# Designing a minibinder for a bacterial nucleotidyl transferase domain

The target is a bacterial polymerase nucleotidyl transferase domain-containing protein.

Target sequence: MSGADLHARITARREAIAAICRARHVRRLDLFGSLVRGEAHSGSDVDLLVDFEPLPPGAYSDAYFGLREDLEHLLGAPVDLVVERAIRNPFFRQAIEGQREALYAA

Starting binder: QESKSEKRRRLKELLKKIIKKLLEELRERVGKGKISERTYSSVIEVAEEEFEMPSEDESEEFVEELANRLKKRIKRFLKR

Co-folded model of the target and the binder:
């Protein structure tokens, strides 16, 4: 499956992605990386950036791992799910700021 | 009596003790290129988020419950 086909699959499944995000308490989900840059090829991961709603203790792990699993099932492709608050590299943070594509916003 | 920050530090150390072996397995996979550094950092942040919000129940039993839930998720992740 080409990168363009994978990107089209993501777009076609926007409503299902939104339903998963609501169930997993996502505030914002963005696509970034090679798919956004048009550089993806067969075998590329789906790079996703997530920001969760504030959650009680014990709920964050279910949200993170469940979201990753649900999206991999939906998209049929490996997902590299990055929590926005966990980004420590300022150069990486700056690089994705101009090349992120919103998939869901609560 | 123990300050709120001292209690949170102690509870975080308890969580890390309980899941130490699984964290070592995660770190090993990063070294082998099987998961990214950014994914590893996200898993660590998720574990640490358990103690950032105020909680009515901060007992050692509560920490053990949180650790068990996290262990199940990490074990499933590692089987992939």
């Amino acid at each position: 499956m080409s990168g363009a086909d994978l990107h089209a699959r993501i777009t076609a499944r926007r409503e299902a992605i939104a339903a998963i995000c609501r169930a997993r308490h996502v505030r914002r989900l963005d696509l970034f990386g090679s798919l956004v840059r048009g550089e993806a090829h067969s075998g590329s991961d789906v790079d996703l950036l997530v920001d969760f709603e504030p959650l009680p203790p014990g709920a964050y792990s279910d949200a993170y791992f469940g979201l990753r699993e649900d999206l991999e099932h939906l998209l049929g492709a490996p997902v590299d799910l990055v929590v926005e608050r966990a980004i420590r590299n300022p150069f990486f943070r700056q690089a994705i700021e101009g090349q992120r594509e919103a998939l869901y916003a609560a | 009596q123990e300050s709120k920050s001292e209690k949170r530090r102690r509870l975080k150390e308890l969580l890390k003790k309980i899941i130490k072996k699984l964290l070592e397995e995660l770190r090993e996979r990063v070294g082998k290129g099987k998961i990214s550094e950014r994914t590893y950092s996200s898993v660590i942040e998720v574990a640490e988020e358990e103690f950032e919000m105020p909680s009515e129940d901060e007992s050692e039993e509560f920490v053990e419950e949180l650790a068990n839930r996290l262990k199940k998720r990490i074990k499933r992740f590692l089987k992939r």

All structures and binding outcomes here are computed predictions, not experimental measurements.

## The binder's second helix

Problem: What happens when the starting binder's second helix receives Glu45Asp?

Solution: The variant is predicted to bind better and becomes the running best. Glu45 formed salt bridges with target Arg85 and Arg88. Asp45 gives up Arg88 but keeps Arg85, still rests against Ala86 and adds a hydrogen bond to Tyr60. The shorter acid probably fits this spot more closely.

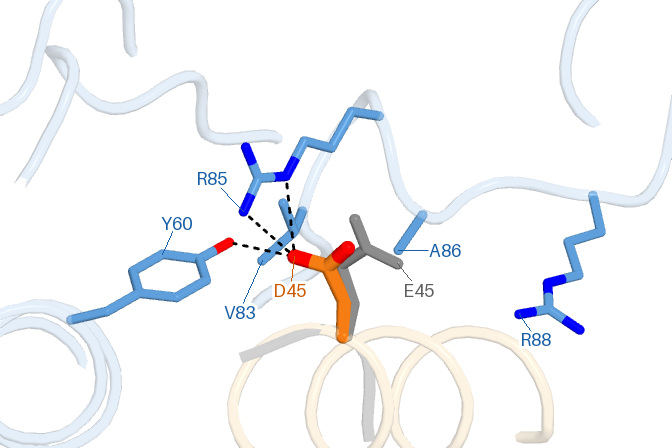
Glu45Asp near target Tyr60, Arg85 and Arg88, with the old side chain gray, the new one orange and target residues blue. Each close-up shows one of several predicted models, with close polar atoms joined by dashes; the text goes by what most predictions agree on, which may be fewer bonds.

Problem: How does Ser42Tyr, in the same helix, compare?

Solution: It underperforms badly in silico. Ser42 nestles against target Tyr64 and Val83 and hydrogen-bonds to the Val83 backbone. Tyrosine yields no reliable bound structure, suggesting that its ring has no room.

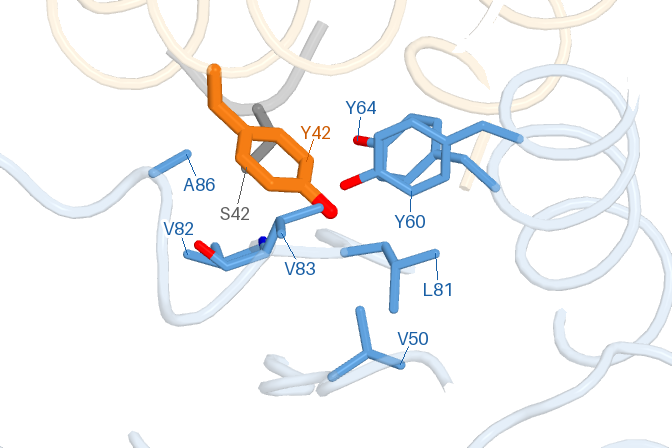
Ser42Tyr laid onto the earlier pose, near target Tyr64 and Val83.

Problem: What do Asp45Val, Val46Phe and Glu49Gln do together in this helix?

Solution: Predicted binding is far worse, and the binder cannot be placed with confidence. The changes remove both acids paired with target Arg85 and enlarge a side chain lying against Tyr60, Ser61 and Tyr64. Lost charge or crowding could be responsible, but no single change can be blamed.

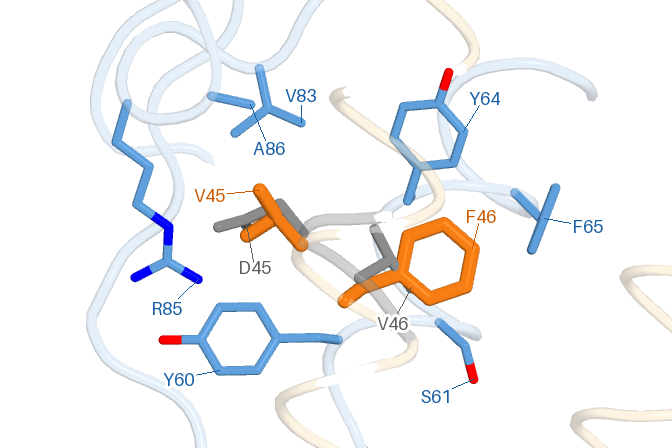
Val46Phe and Asp45Val near target Tyr60, Tyr64 and Arg85.

Problem: What follows from Arg38Pro, near the start of this helix?

Solution: This variant outperforms the running best in silico and replaces it. Arg38 touched target Phe32, Val82 and Phe92 and formed salt bridges with Asp47 and Asp80. Proline keeps only Val82 and Phe92. Its compact ring may suit that nonpolar patch, and proline is often comfortable in a helix's first turn.

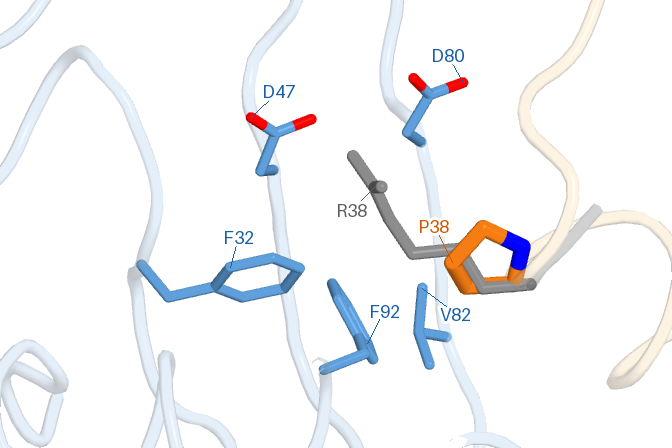
Arg38Pro near target Asp47, Asp80, Val82 and Phe92.

Problem: With Pro38 and Asp45 carried forward, how does Ser42Thr fare?

Solution: It is predicted to bind worse. Threonine keeps the hydrogen bond to the target's Val83 backbone but loses touch with Val82. Binder Asp45 gains a salt bridge to target Arg88 while packing less against Arg85, so the added methyl may nudge the helix.

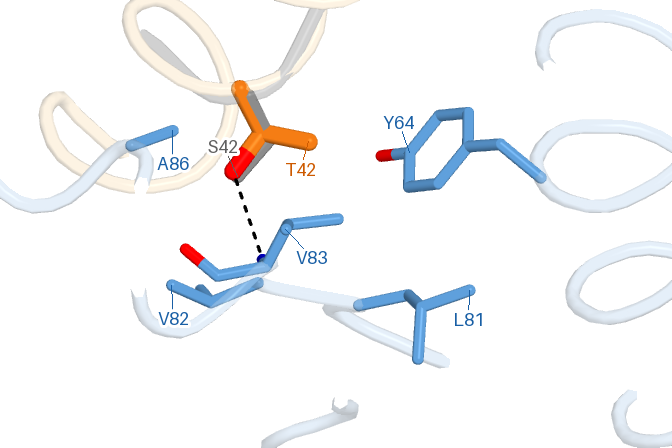
Ser42Thr near target Tyr64, Val82 and Val83.

Problem: What about Ser42Ile at the same position?

Solution: The variant underperforms by a wide margin in silico, with no dependable pose. Isoleucine is bulkier and lacks the hydroxyl that bonds to the target's Val83 backbone. Like the tyrosine result, this suggests a tight site needing a small polar group.

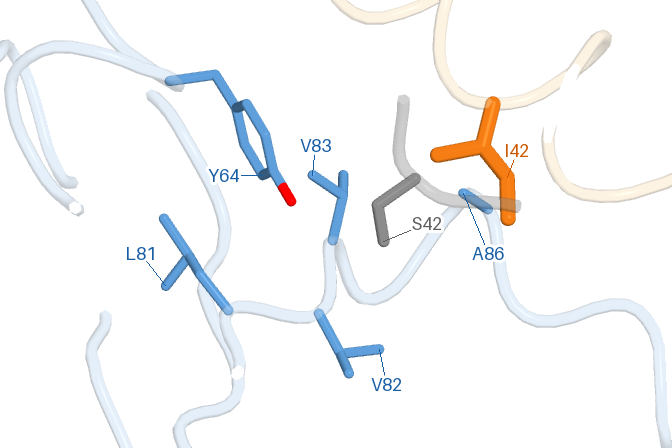
Ser42Ile laid onto the earlier pose, near target Tyr64 and Val83.

## The face opposite target Gly58 to Phe65

Problem: How does the binder's second helix respond to Val46Leu?

Solution: The variant is predicted to bind worse. Leucine retains valine's contacts with target Tyr60, Ser61 and Tyr64 and also reaches Phe65. The contacts do not explain the loss, though the larger side chain may fit awkwardly.

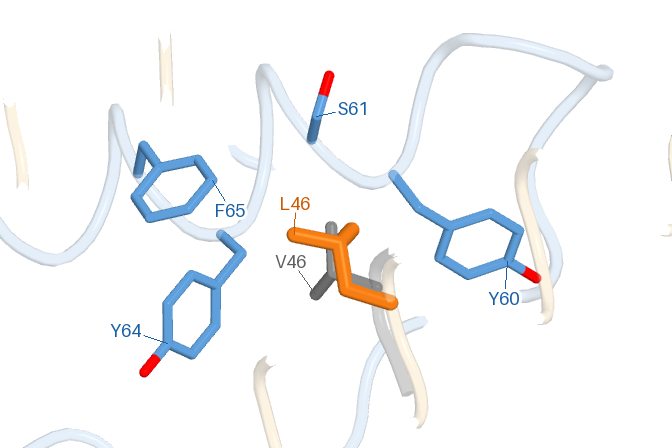
Val46Leu near target Tyr60, Ser61, Tyr64 and Phe65.

Problem: What is the effect of Glu50Arg, one turn further along?

Solution: It is predicted to bind much worse. Glu50 lay against target Gly58 and Ser61, whereas the arginine variant finds no convincing placement. A longer, positive side chain may be unwelcome where the target's loop enters its helix.

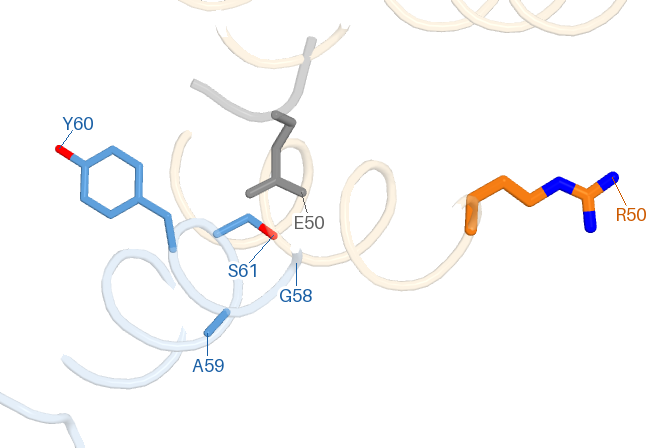
Glu50Arg laid onto the earlier pose, near target Gly58 and Ser61.

Problem: What does the neighboring change Glu49Leu do?

Solution: Predicted binding is about the same, and the running best stands. Leucine still leans on target Tyr60 but cannot form the salt bridge to Arg85. Binder Asp45 loses its hydrogen bond to target Tyr60, while binder Glu50 gains one to the Gly58 backbone. Glu49's charge seems dispensable in this pose.

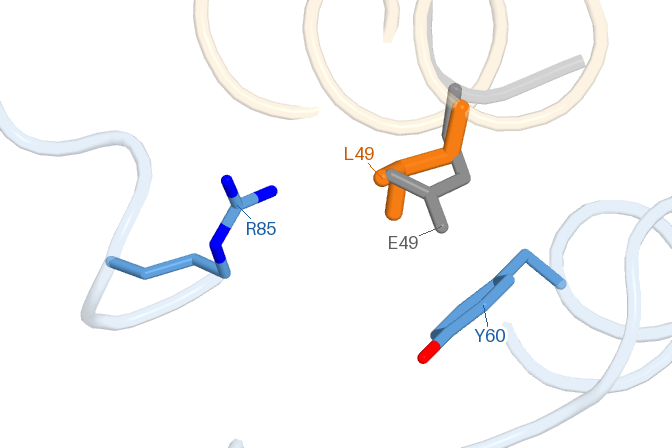
Glu49Leu near target Tyr60 and Arg85.

Problem: How does Val43Thr, earlier in this helix, turn out?

Solution: It underperforms in silico. Valine sat against target Tyr64 and Phe65, which threonine only grazes, and binder Ser42 loses contact with target Val82. Trading a methyl for a hydroxyl probably suits these aromatic neighbors poorly.

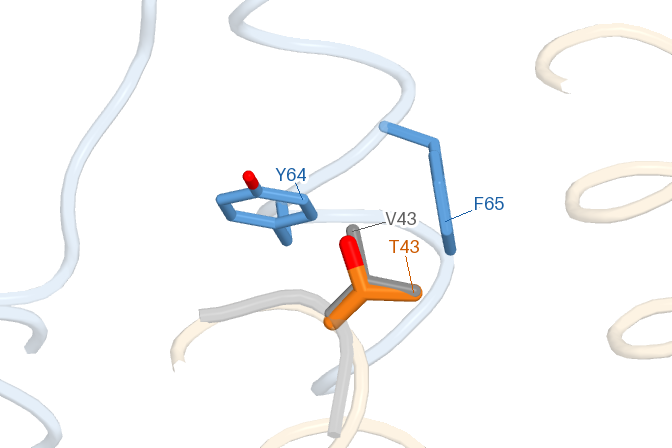
Val43Thr near target Tyr64 and Phe65.

## The two contacting helices and their connecting loop

Problem: What comes of combining Ser42Thr and Glu50Leu in the binder's second helix with Arg73Tyr in its third?

Solution: The combination is predicted to bind better and becomes the running best. Thr42 keeps serine's contacts, while Leu50 leaves target Gly58 and Ser61 and has no lasting partner. Arg73 paired with target Asp62 and Glu69 but sat near the like-charged Arg24. Tyr73 instead lies against Tyr64, Phe65 and Arg68, a plausible home for a ring.

The pose shifts, with binder Val43 leaving the target's aromatic pair and binder Val46 reaching Phe65. No one change can take the credit, and Ser42Thr alone was unfavorable.

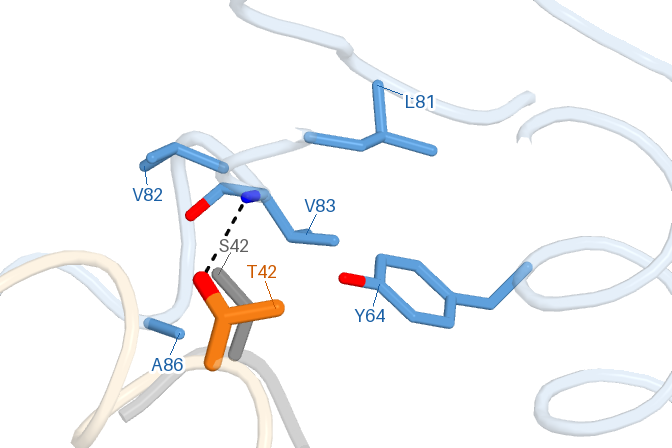
Ser42Thr near target Tyr64, Val82 and Val83.

Problem: On this new background, what do Ser36Leu in a loop, Glu49Asp in the second helix and Phe62Asn in the third do?

Solution: Together they underperform heavily in silico. Ser36 only brushed target Asp80, and Leu36 meets Phe32 instead. In the shifted pose, Glu49 hydrogen-bonded to the target's Gly58, Tyr60 and Ser61 backbones, and the shorter Asp49 misses Tyr60. Asn62 loses phenylalanine's contact with Gly58. Binder Thr39 also releases target Asp80, but the causes cannot be separated.

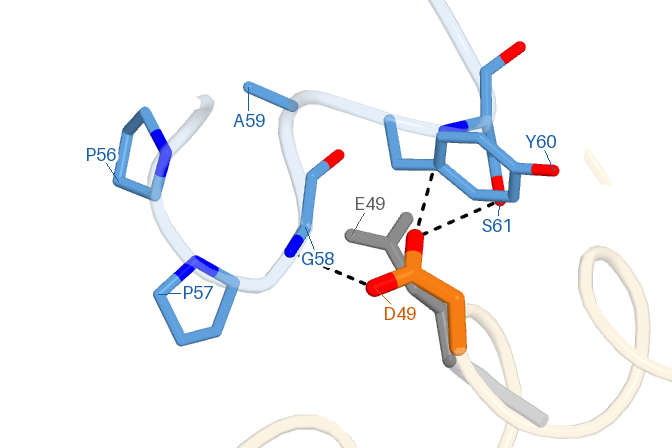
Glu49Asp near target Gly58, Tyr60 and Ser61.

Problem: What does Pro54Gly do in the loop between these helices?

Solution: It is predicted to bind far worse, with no trustworthy pose. Pro54 has no persistent target contact, so contacts do not explain this. Flexible glycine may loosen a loop that holds the helices in position.

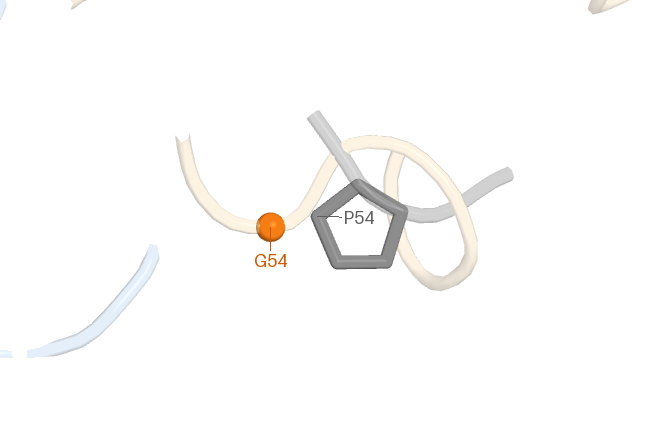
Pro54Gly, with no target residue close enough to be drawn.

Problem: How does Met53Gln, in the same loop, compare?

Solution: Predicted binding is much worse. Methionine rested on target Gly58, and the more polar glutamine makes no stable contact. Binder Asp45 also loses its links to target Tyr60 and Arg85. Despite new contacts elsewhere, the binder appears to settle less favorably.

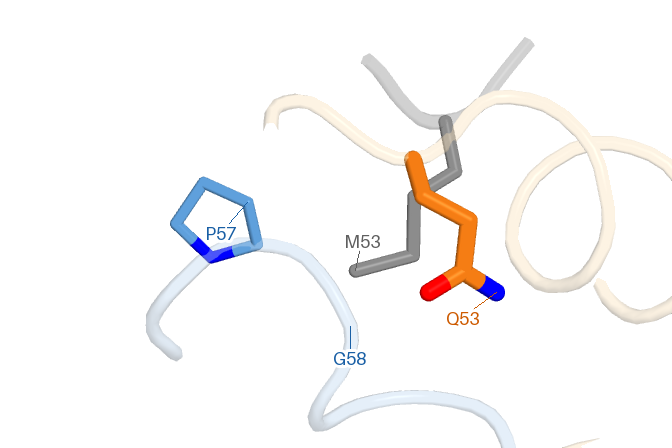
Met53Gln near target Pro57 and Gly58.

## Around target Tyr64 and Phe65

Problem: What happens with Leu66Ser in the binder's third helix?

Solution: The variant underperforms in silico. Leucine covered target Ser61 and Phe65, while serine only skims Ser61. Binder Glu49 also loses its backbone hydrogen bonds to target Tyr60 and Ser61. Nonpolar bulk here probably supports the neighboring contacts too.

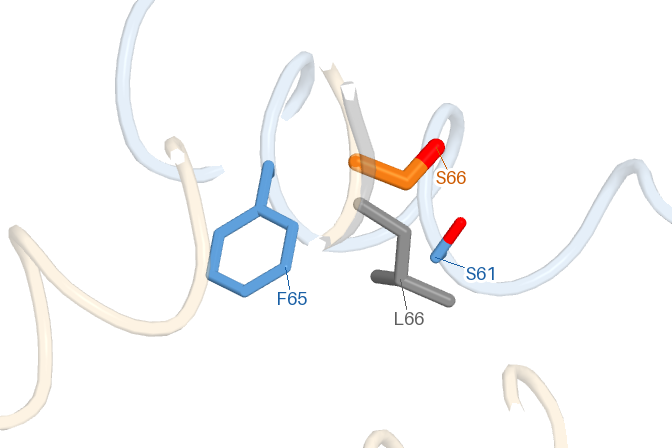
Leu66Ser near target Ser61 and Phe65.

Problem: And with Leu70Ala, one turn along?

Solution: It is predicted to bind far worse, and its position on the target is uncertain. Leu70 pressed against target Phe65. Alanine likely leaves a gap there and may also weaken the binder's own core.

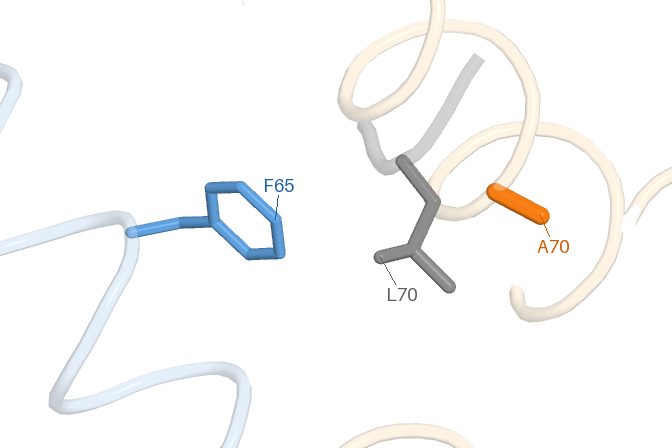
Leu70Ala laid onto the earlier pose, near target Phe65.

Problem: How does Val46Ile fare in the second helix?

Solution: It underperforms sharply in silico. Isoleucine touches the same target residues as valine: Tyr60, Ser61, Tyr64 and Phe65. However, binder Asp45 loses target Tyr60, and binder Thr39 no longer packs against target Asp80. As with leucine, one extra carbon may be too much.

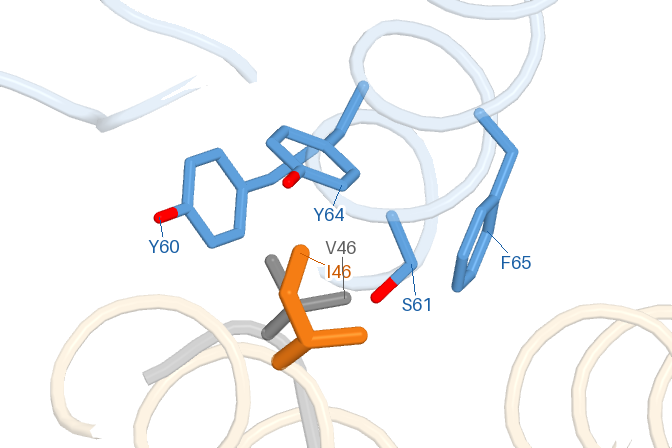
Val46Ile near target Tyr60, Ser61, Tyr64 and Phe65.

Problem: What does Thr42Ile do in that helix?

Solution: The variant is predicted to bind much worse and has no credible pose. Thr42 fitted against target Tyr64, Val82 and Val83 and hydrogen-bonded to the Val83 backbone. Isoleucine keeps the branching but replaces the hydroxyl with an ethyl group, again pointing to a need for small size and polarity.

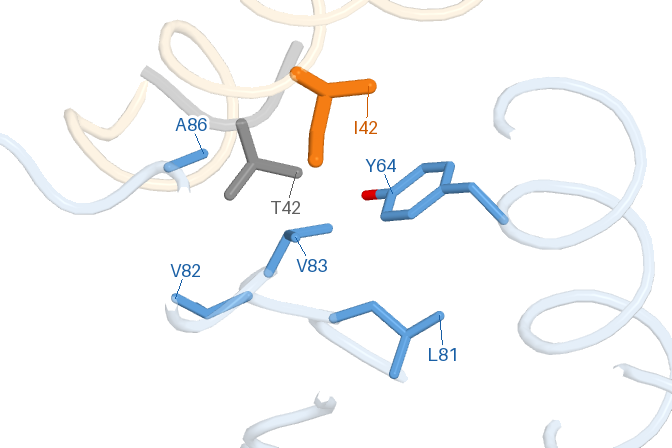
Thr42Ile near target Tyr64, Val82 and Val83.

## What the target wants

The best design overall carries Arg38Pro, Ser42Thr, Glu45Asp, Glu50Leu and Arg73Tyr. It is predicted to bind far better than the starting binder, with a confidently modelled interface.

Final binder: QESKSEKRRRLKELLKKIIKKLLEELRERVGKGKISEPTYSTVIDVAEELFEMPSEDESEEFVEELANRLKKYIKRFLKR

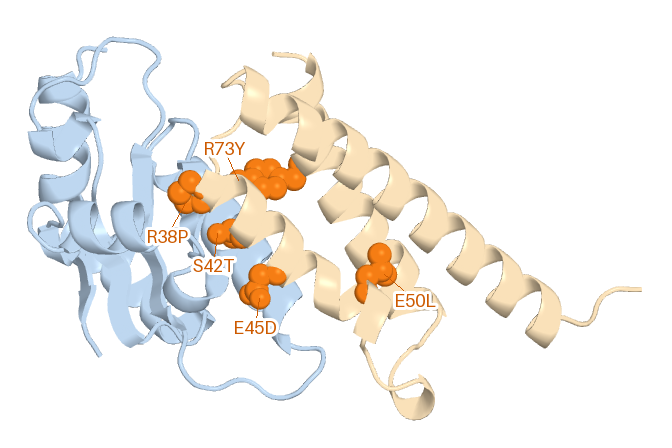
The final complex, with the target pale blue, the binder pale orange and side chains that differ from the start as orange spheres.

Along the binder's second helix, the predictions favor proline at 38 against target Val82 and Phe92, a small hydroxyl side chain at 42 for the Val83 backbone, and aspartate at 45 for Tyr60 and Arg85. Valine suits 46, beside target Tyr60 and Tyr64. In the final pose, binder Thr39 hydrogen-bonds to target Asp80, and binder Glu49 to the backbone around Tyr60.

In the third helix, they favor leucines at 66 and 70 against target Phe65. Tyr73 joins them, although it is supported only as part of a combination. The connecting loop does best keeping Met53 and Pro54.

The predictions argue against bulk at binder position 42, anything larger than valine at 46, arginine at 50, polar replacements at 43 or 53, glycine at 54 and small side chains at 66 or 70.